The starting design was a 120-residue nanobody, modelled against a peptidase S24-like protein from Nonomuraea. It sat with CDR2 and a little of its framework on one patch of the target, and CDR3 across the neighbouring strands.

Target: MRVRVEGDSMRPGLMPGDWLLVRRGATVHPGDLVVARLPGDPGRLIVKRAQWHGRDGWWLESDNQRASGRRDSWDFGPVSDIVGRVVLRYWPLMRRRQEP

Starting nanobody: QGQLVESGGGLVQPGGSLRLSCADAGSNFALYNMGWYRQAPGKERELVARIYNNGVTRYADFVKGRFTISRDNAKSTLYLQMNSLKPEDTAMYYCAKYVYTSIYSYKIYWGQGTRVTVSA

In CDR2, R50, Y52 and R58 gathered around the target's E61, Q65 and W74. In CDR3, Y100, I103 and Y106 met the target's R49, while Y104 reached the target's V86, L88 and R89. Numbering is sequential along each chain and follows no antibody scheme.

All structures and binding outcomes here were computed, and none was measured. Each mutant was made from the best nanobody so far, called the template.

## Mutant 1: R50Y and Y106L

R50 formed a salt bridge with target E61, while Y106 lay against target P30, G31, R49 and Q51, hydrogen-bonding to the last. All told, the mutant was predicted to bind far more weakly. It could not be placed reliably on the target. Losing either the charge pair or the broad aromatic contact may have been responsible.

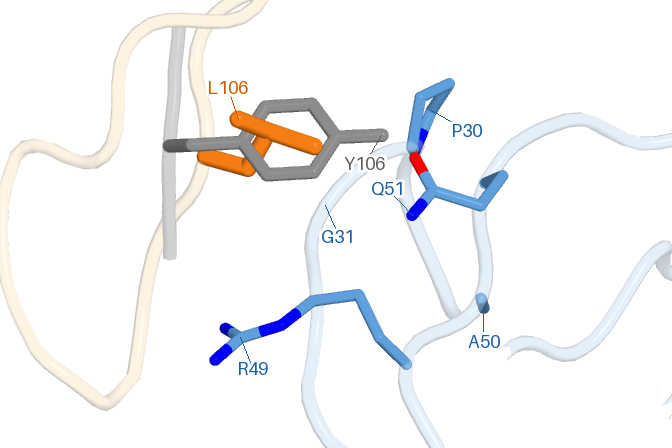
Y106L is shown with target P30, G31, R49 and Q51, with the old side chain gray, the new one orange and target residues blue. In every panel, a dashed line is a polar contact in that particular model; only those that persist from model to model count as bonds in the text.

## Mutant 2: L31S and N54S

L31 in CDR1 had no consistent target contact, and N54 in CDR2 made a backbone hydrogen bond to target R66. Next to the template, the mutant was modelled to bind better, and both changes were carried forward. S54 kept the bond and also nestled against R66, while S31 remained free. The smaller serine may fit better at 54, but neither change was tested alone.

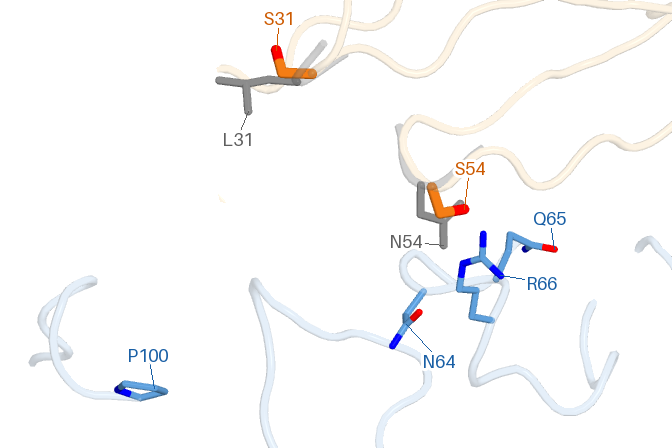
N54S and L31S are shown with target N64, Q65 and R66.

## Mutant 3: V56L and I103Y

V56 in CDR2 rested on target Q65 and R66, while I103 touched target G13 and made a backbone hydrogen bond to target R49. Carrying both changes, the nanobody was predicted to bind far worse. Y103 added contacts with target L14, L33 and D63, but L56 and S54 both lost target R66. The bulkier side chains may have nudged CDR2 out of place.

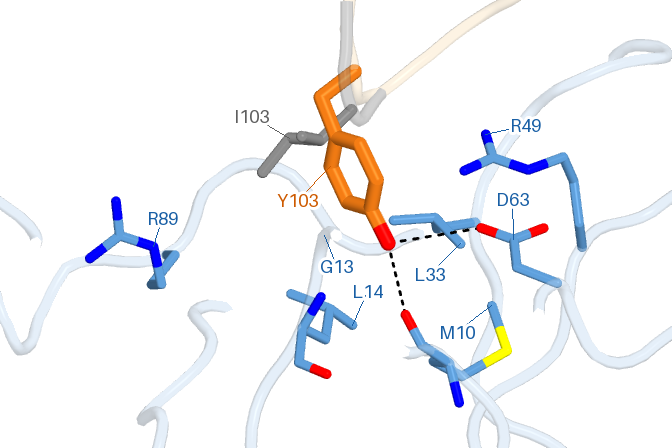
I103Y is shown with target G13, L14, L33, R49 and D63.

## Mutant 4: R50L and Y100R

R50 paired with target E61, and Y100 leaned on target R49 while hydrogen-bonding to target D63. The mutant's affinity was estimated to be far lower than the template's. L50 only grazed target E61 and W74. R100 formed a salt bridge with D63 but brought its positive charge near R49, so repulsion plausibly compounded the loss of the original bridge.

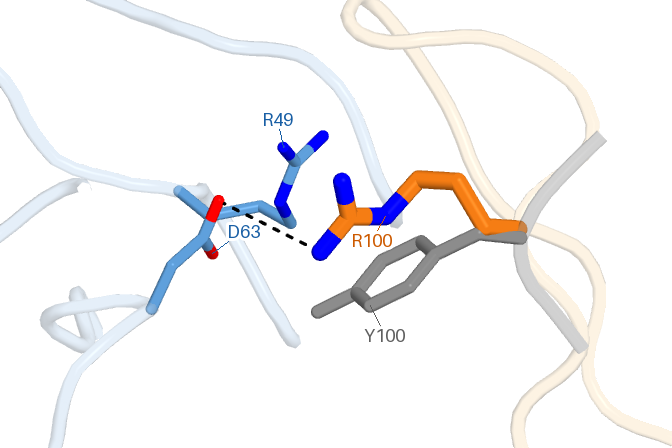
Y100R is shown with target R49 and D63.

## Mutant 5: R58Q and Y100D

R58 hydrogen-bonded to target Q65 and lay on target W74, near the like-charged target R70. Y100 contacted target R49 and D63. Against the template, these changes were predicted to leave a much poorer binder. No dependable placement emerged. Glutamine may cover W74 poorly, and aspartate could repel D63, but the effects could not be separated.

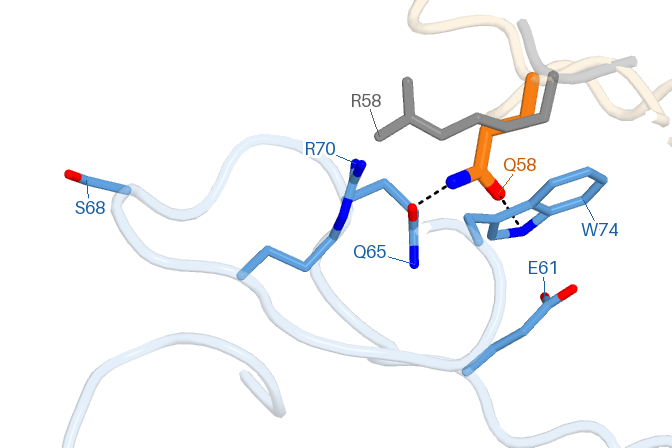
R58Q is shown with target Q65, R70 and W74.

## Mutant 6: I103F

I103 sat against target G13, with a backbone hydrogen bond to target R49. With phenylalanine there, the nanobody was expected to grip more loosely than the template. F103 touched target G13 and L14 but lost the bond, suggesting that accommodating this ring shifted the backbone.

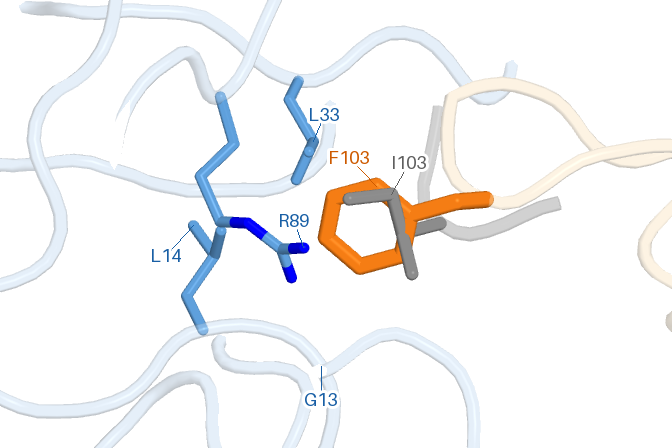
I103F is shown with target G13, L14, L33 and R89.

## Mutant 7: V56N and Y104I

V56 touched target Q65 and R66, while Y104 rested on target L88 and hydrogen-bonded to the backbone of target R89. Overall, predicted binding was much weaker. N56 kept only Q65, and I104 moved to target L33, R49, V86 and V87. The nanobody's Y100, I103 and Y106 each lost a contact, hinting at a disturbance across CDR3.

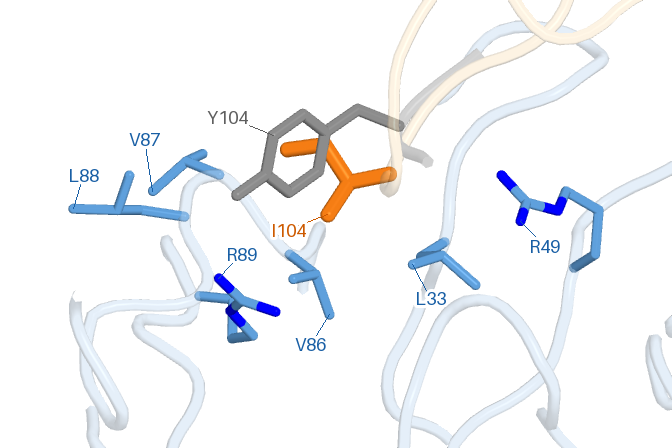
Y104I is shown with target L33, R49 and V86 through R89.

## Mutant 8: R58V

R58, which engaged target Q65 and W74 near target R70, was now changed alone. Compared with the template, the mutant was computed to bind far worse. Its position on the target was uncertain. Valine is short and its side chain cannot hydrogen-bond, so arginine's contacts probably outweighed any repulsion from R70.

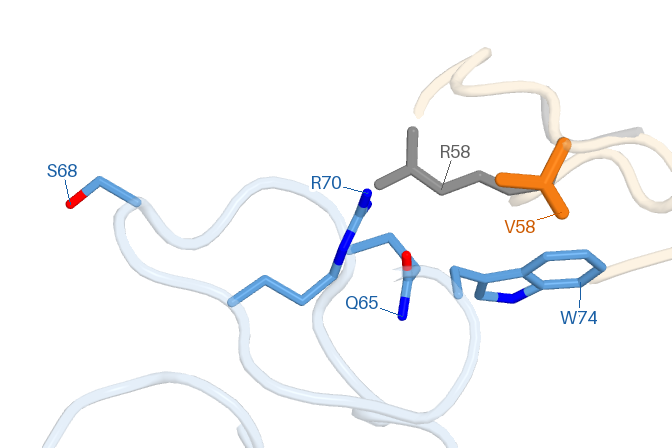
R58V is shown with target Q65, S68, R70 and W74.

## Mutant 9: Y59H and S105N

Y59 in CDR2 only brushed target W74, as S105 in CDR3 did target G31 and R49. With both changes, the nanobody was predicted to bind much like the template, which was retained. H59 stayed peripheral and N105 settled against G31, apparently too small a gain to matter.

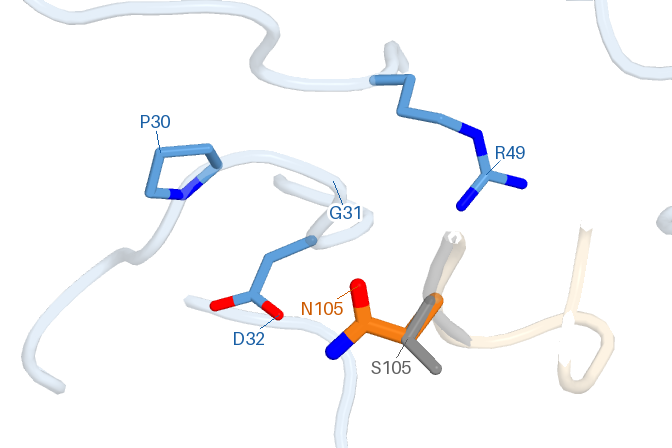
S105N is shown with target P30, G31, D32 and R49.

## Mutant 10: I103N

I103 offered target G13 a nonpolar surface and target R49 a backbone hydrogen bond. Estimated affinity fell far below the template's. N103 lost the bond and merely skimmed target G13 and L33, although Y104 gained contact with target R89. A small polar side chain probably could not keep this part of the loop seated.

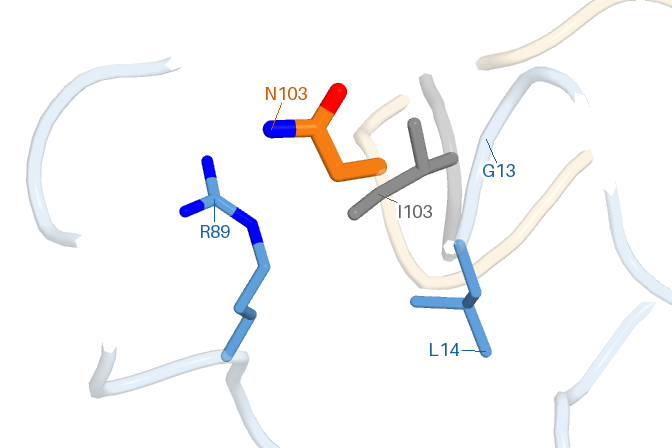
I103N is shown with target G13, L14 and R89.

## Mutant 11: Y52H and R58Q

Y52 hydrogen-bonded to target E61 and W74 and touched target Q65, while R58 also held Q65 and W74. The pair was predicted to make a far poorer binder. No reliable complex was obtained, perhaps because both shorter side chains fell short of the same patch.

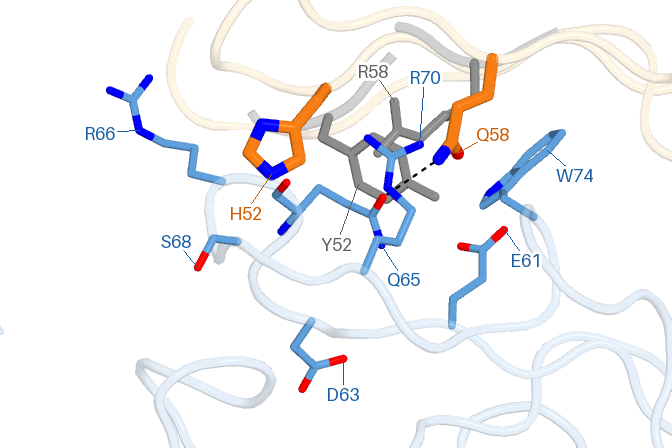
Y52H and R58Q are shown with target E61, Q65, R70 and W74.

## Mutant 12: S105H and I108T

In CDR3, S105 lightly touched target G31 and R49, and I108 had no lasting contact. Once changed, the nanobody was expected to grip more tightly, and it became the template. H105 lay against G31 and hydrogen-bonded to target D32, while Y104 gained a backbone-to-backbone bond with target L33. Histidine's reach to D32 is a plausible cause, though T108, still off the interface, may have contributed.

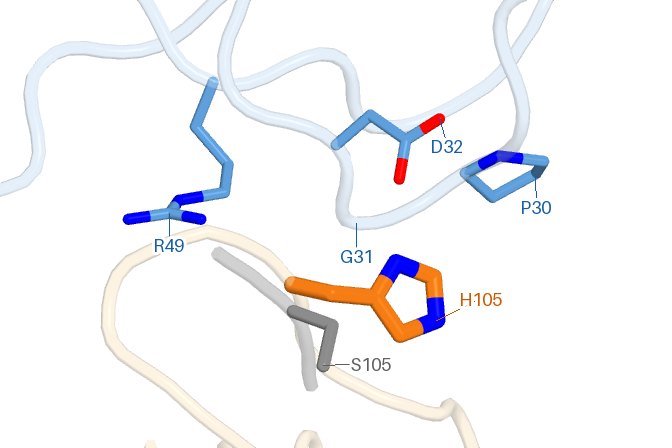
S105H is shown with target P30, G31, D32 and R49.

## Mutant 13: Y32H

The nanobody's Y32, in CDR1, made no regular contact with the target. On balance, predicted binding was about the same, and the change was not kept. H32 also stayed clear, and Y52 fitted less closely against target E61 at no evident cost.

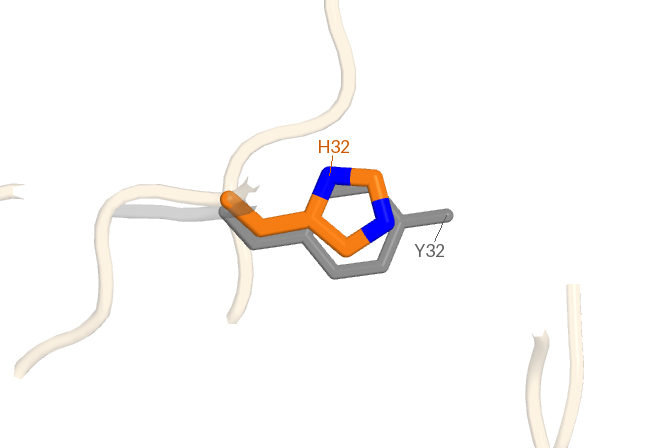
Y32H is shown with no target residue close enough to draw.

## Mutant 14: Y52F and I103R

Y52 hydrogen-bonded to target E61 and W74, and I103 had its backbone bond to target R49. Beside the template, this mutant was modelled to bind far worse. F52 still touched target E61 and Q65 but lost both hydrogen bonds. R103 kept the backbone bond but approached target R89 and R95. The missing hydroxyl, charge repulsion or both could explain the drop.

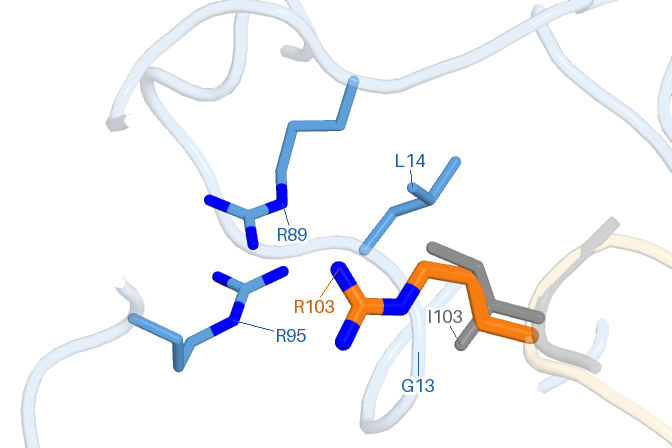
I103R is shown with target G13, L14, R89 and R95.

## Mutant 15: Y104V

Y104 now covered target V86, V87 and L88, bonded to the backbone of target R89, and made backbone bonds with target L33 and R49. Carrying valine instead, the nanobody was predicted to bind far worse. V104 kept the L33 and R49 bonds and some nonpolar contact, but lost V87 and the R89 bond. Tyrosine's length and hydroxyl therefore seemed important.

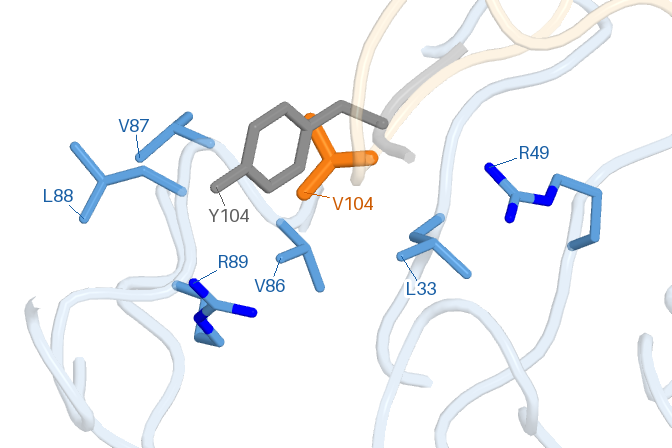
Y104V is shown with target L33, R49 and V86 through R89.

## Mutant 16: Y52A and R58L

Between them, Y52 and R58 hydrogen-bonded to target E61, Q65 and W74. The mutant's estimated affinity was far lower than the template's. It found no convincing position on the target, probably because neither nonpolar replacement could sustain that network.

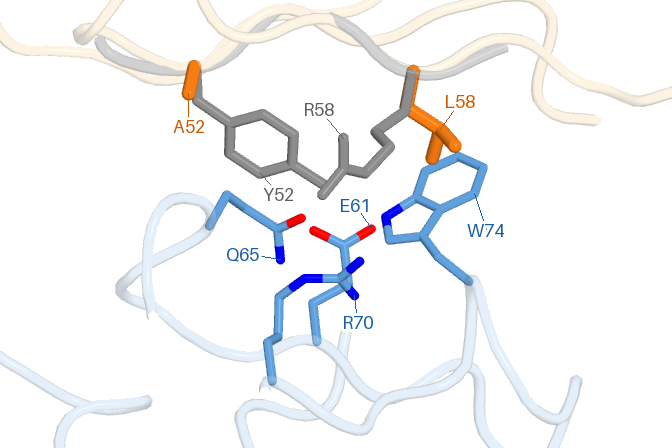
Y52A and R58L are laid onto the template's pose, with target E61, Q65, R70 and W74.

## Mutant 17: Y100A and I103Q

Y100 contacted target R49 and D63, and I103 made its backbone bond to R49. These changes were predicted to leave a much poorer binder than the template. A100 lost its contacts, and Q103 only glanced off target L33 and R89. Giving up two neighbouring holds likely loosened CDR3.

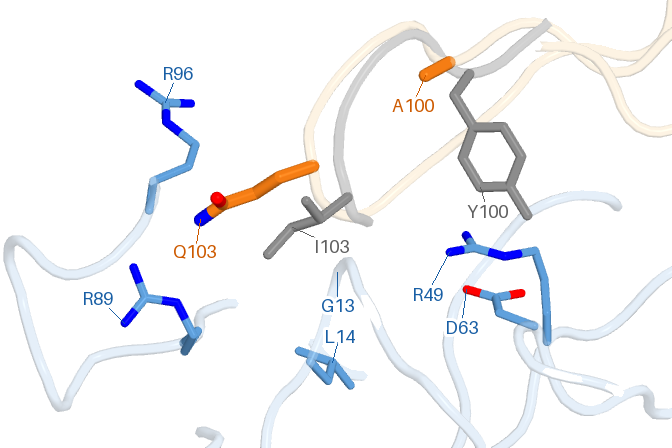
Y100A and I103Q are shown with target G13, R49, D63 and R89.

## Mutant 18: Y98D

Y98 in CDR3 had no persistent target contact. With aspartate there, the nanobody was expected to hold the target more tightly, and the change was kept. D98 itself scarcely reached target Q51, but the framework gained contacts: Y37 hydrogen-bonded to Q51, E44 to the backbone of target R55, and L47 met target W59. Meanwhile, Y100 came away from target R49. Removing the ring may have let the framework settle closer, since D98's own contact explains little.

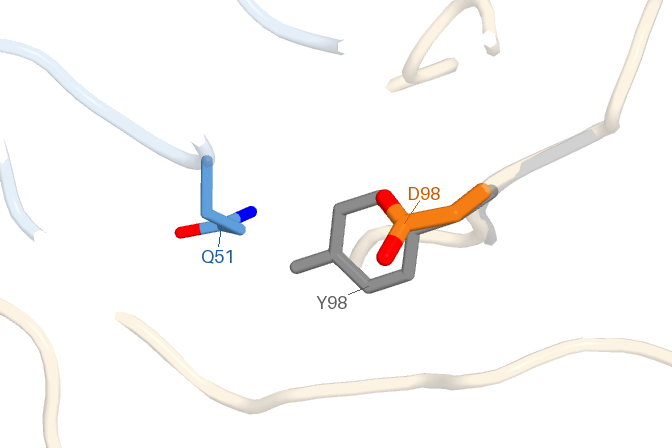
Y98D is shown with target Q51.

## Mutant 19: Y100W

In this template, Y100 hydrogen-bonded to target D63. All told, the mutant was predicted to bind about equally well, so tyrosine stayed. W100 gave up the bond and lay against target R49, apparently an even trade.

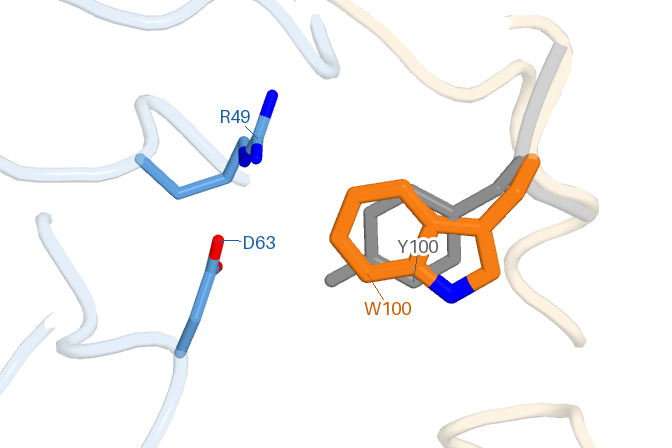
Y100W is shown with target R49 and D63.

## What this target wants

The best design was mutant 18, which carried L31S, N54S, Y98D, S105H and I108T. It was predicted to bind far better than the start, with a confidently modelled interface.

Final nanobody: QGQLVESGGGLVQPGGSLRLSCADAGSNFASYNMGWYRQAPGKERELVARIYNSGVTRYADFVKGRFTISRDNAKSTLYLQMNSLKPEDTAMYYCAKDVYTSIYHYKTYWGQGTRVTVSA

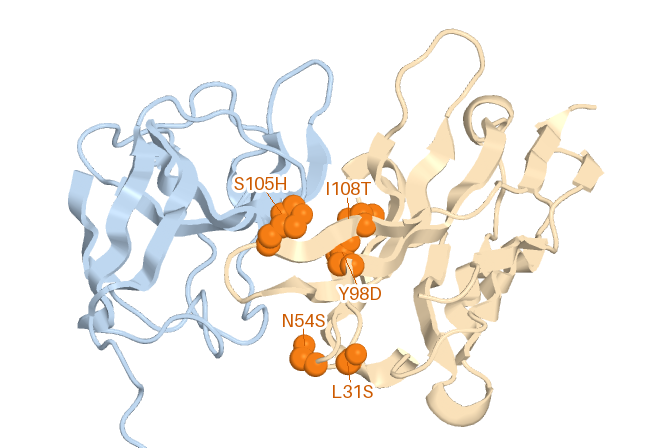
The final complex is shown with the target pale blue, the nanobody pale orange and side chains that differ from the start as orange spheres.

In CDR2, the predictions favored long or aromatic hydrogen-bonding side chains facing target E61, Q65 and W74. The case for R58 was clearest, because replacing it alone was very costly. R50's salt bridge and Y52's hydroxyl also looked valuable, though both were changed only in pairs.

In CDR3, they favored isoleucine at 103 and tyrosine at 104, which together held target L33, R49 and the strand from V86 to R89. Position 100 accepted tyrosine or tryptophan, and the support for Y106 came from a paired change. Gains came around this core, from aspartate at 98, which brought added framework contact, and from the pairs containing serine at 54 and histidine at 105. Nanobody positions 32 and 59 tolerated histidine.

The predictions argued against stripping CDR2's polar network, shortening Y104, or making position 103 aromatic or polar. More tentatively, they disfavored adding positive charge beside target R49, R89 or R95.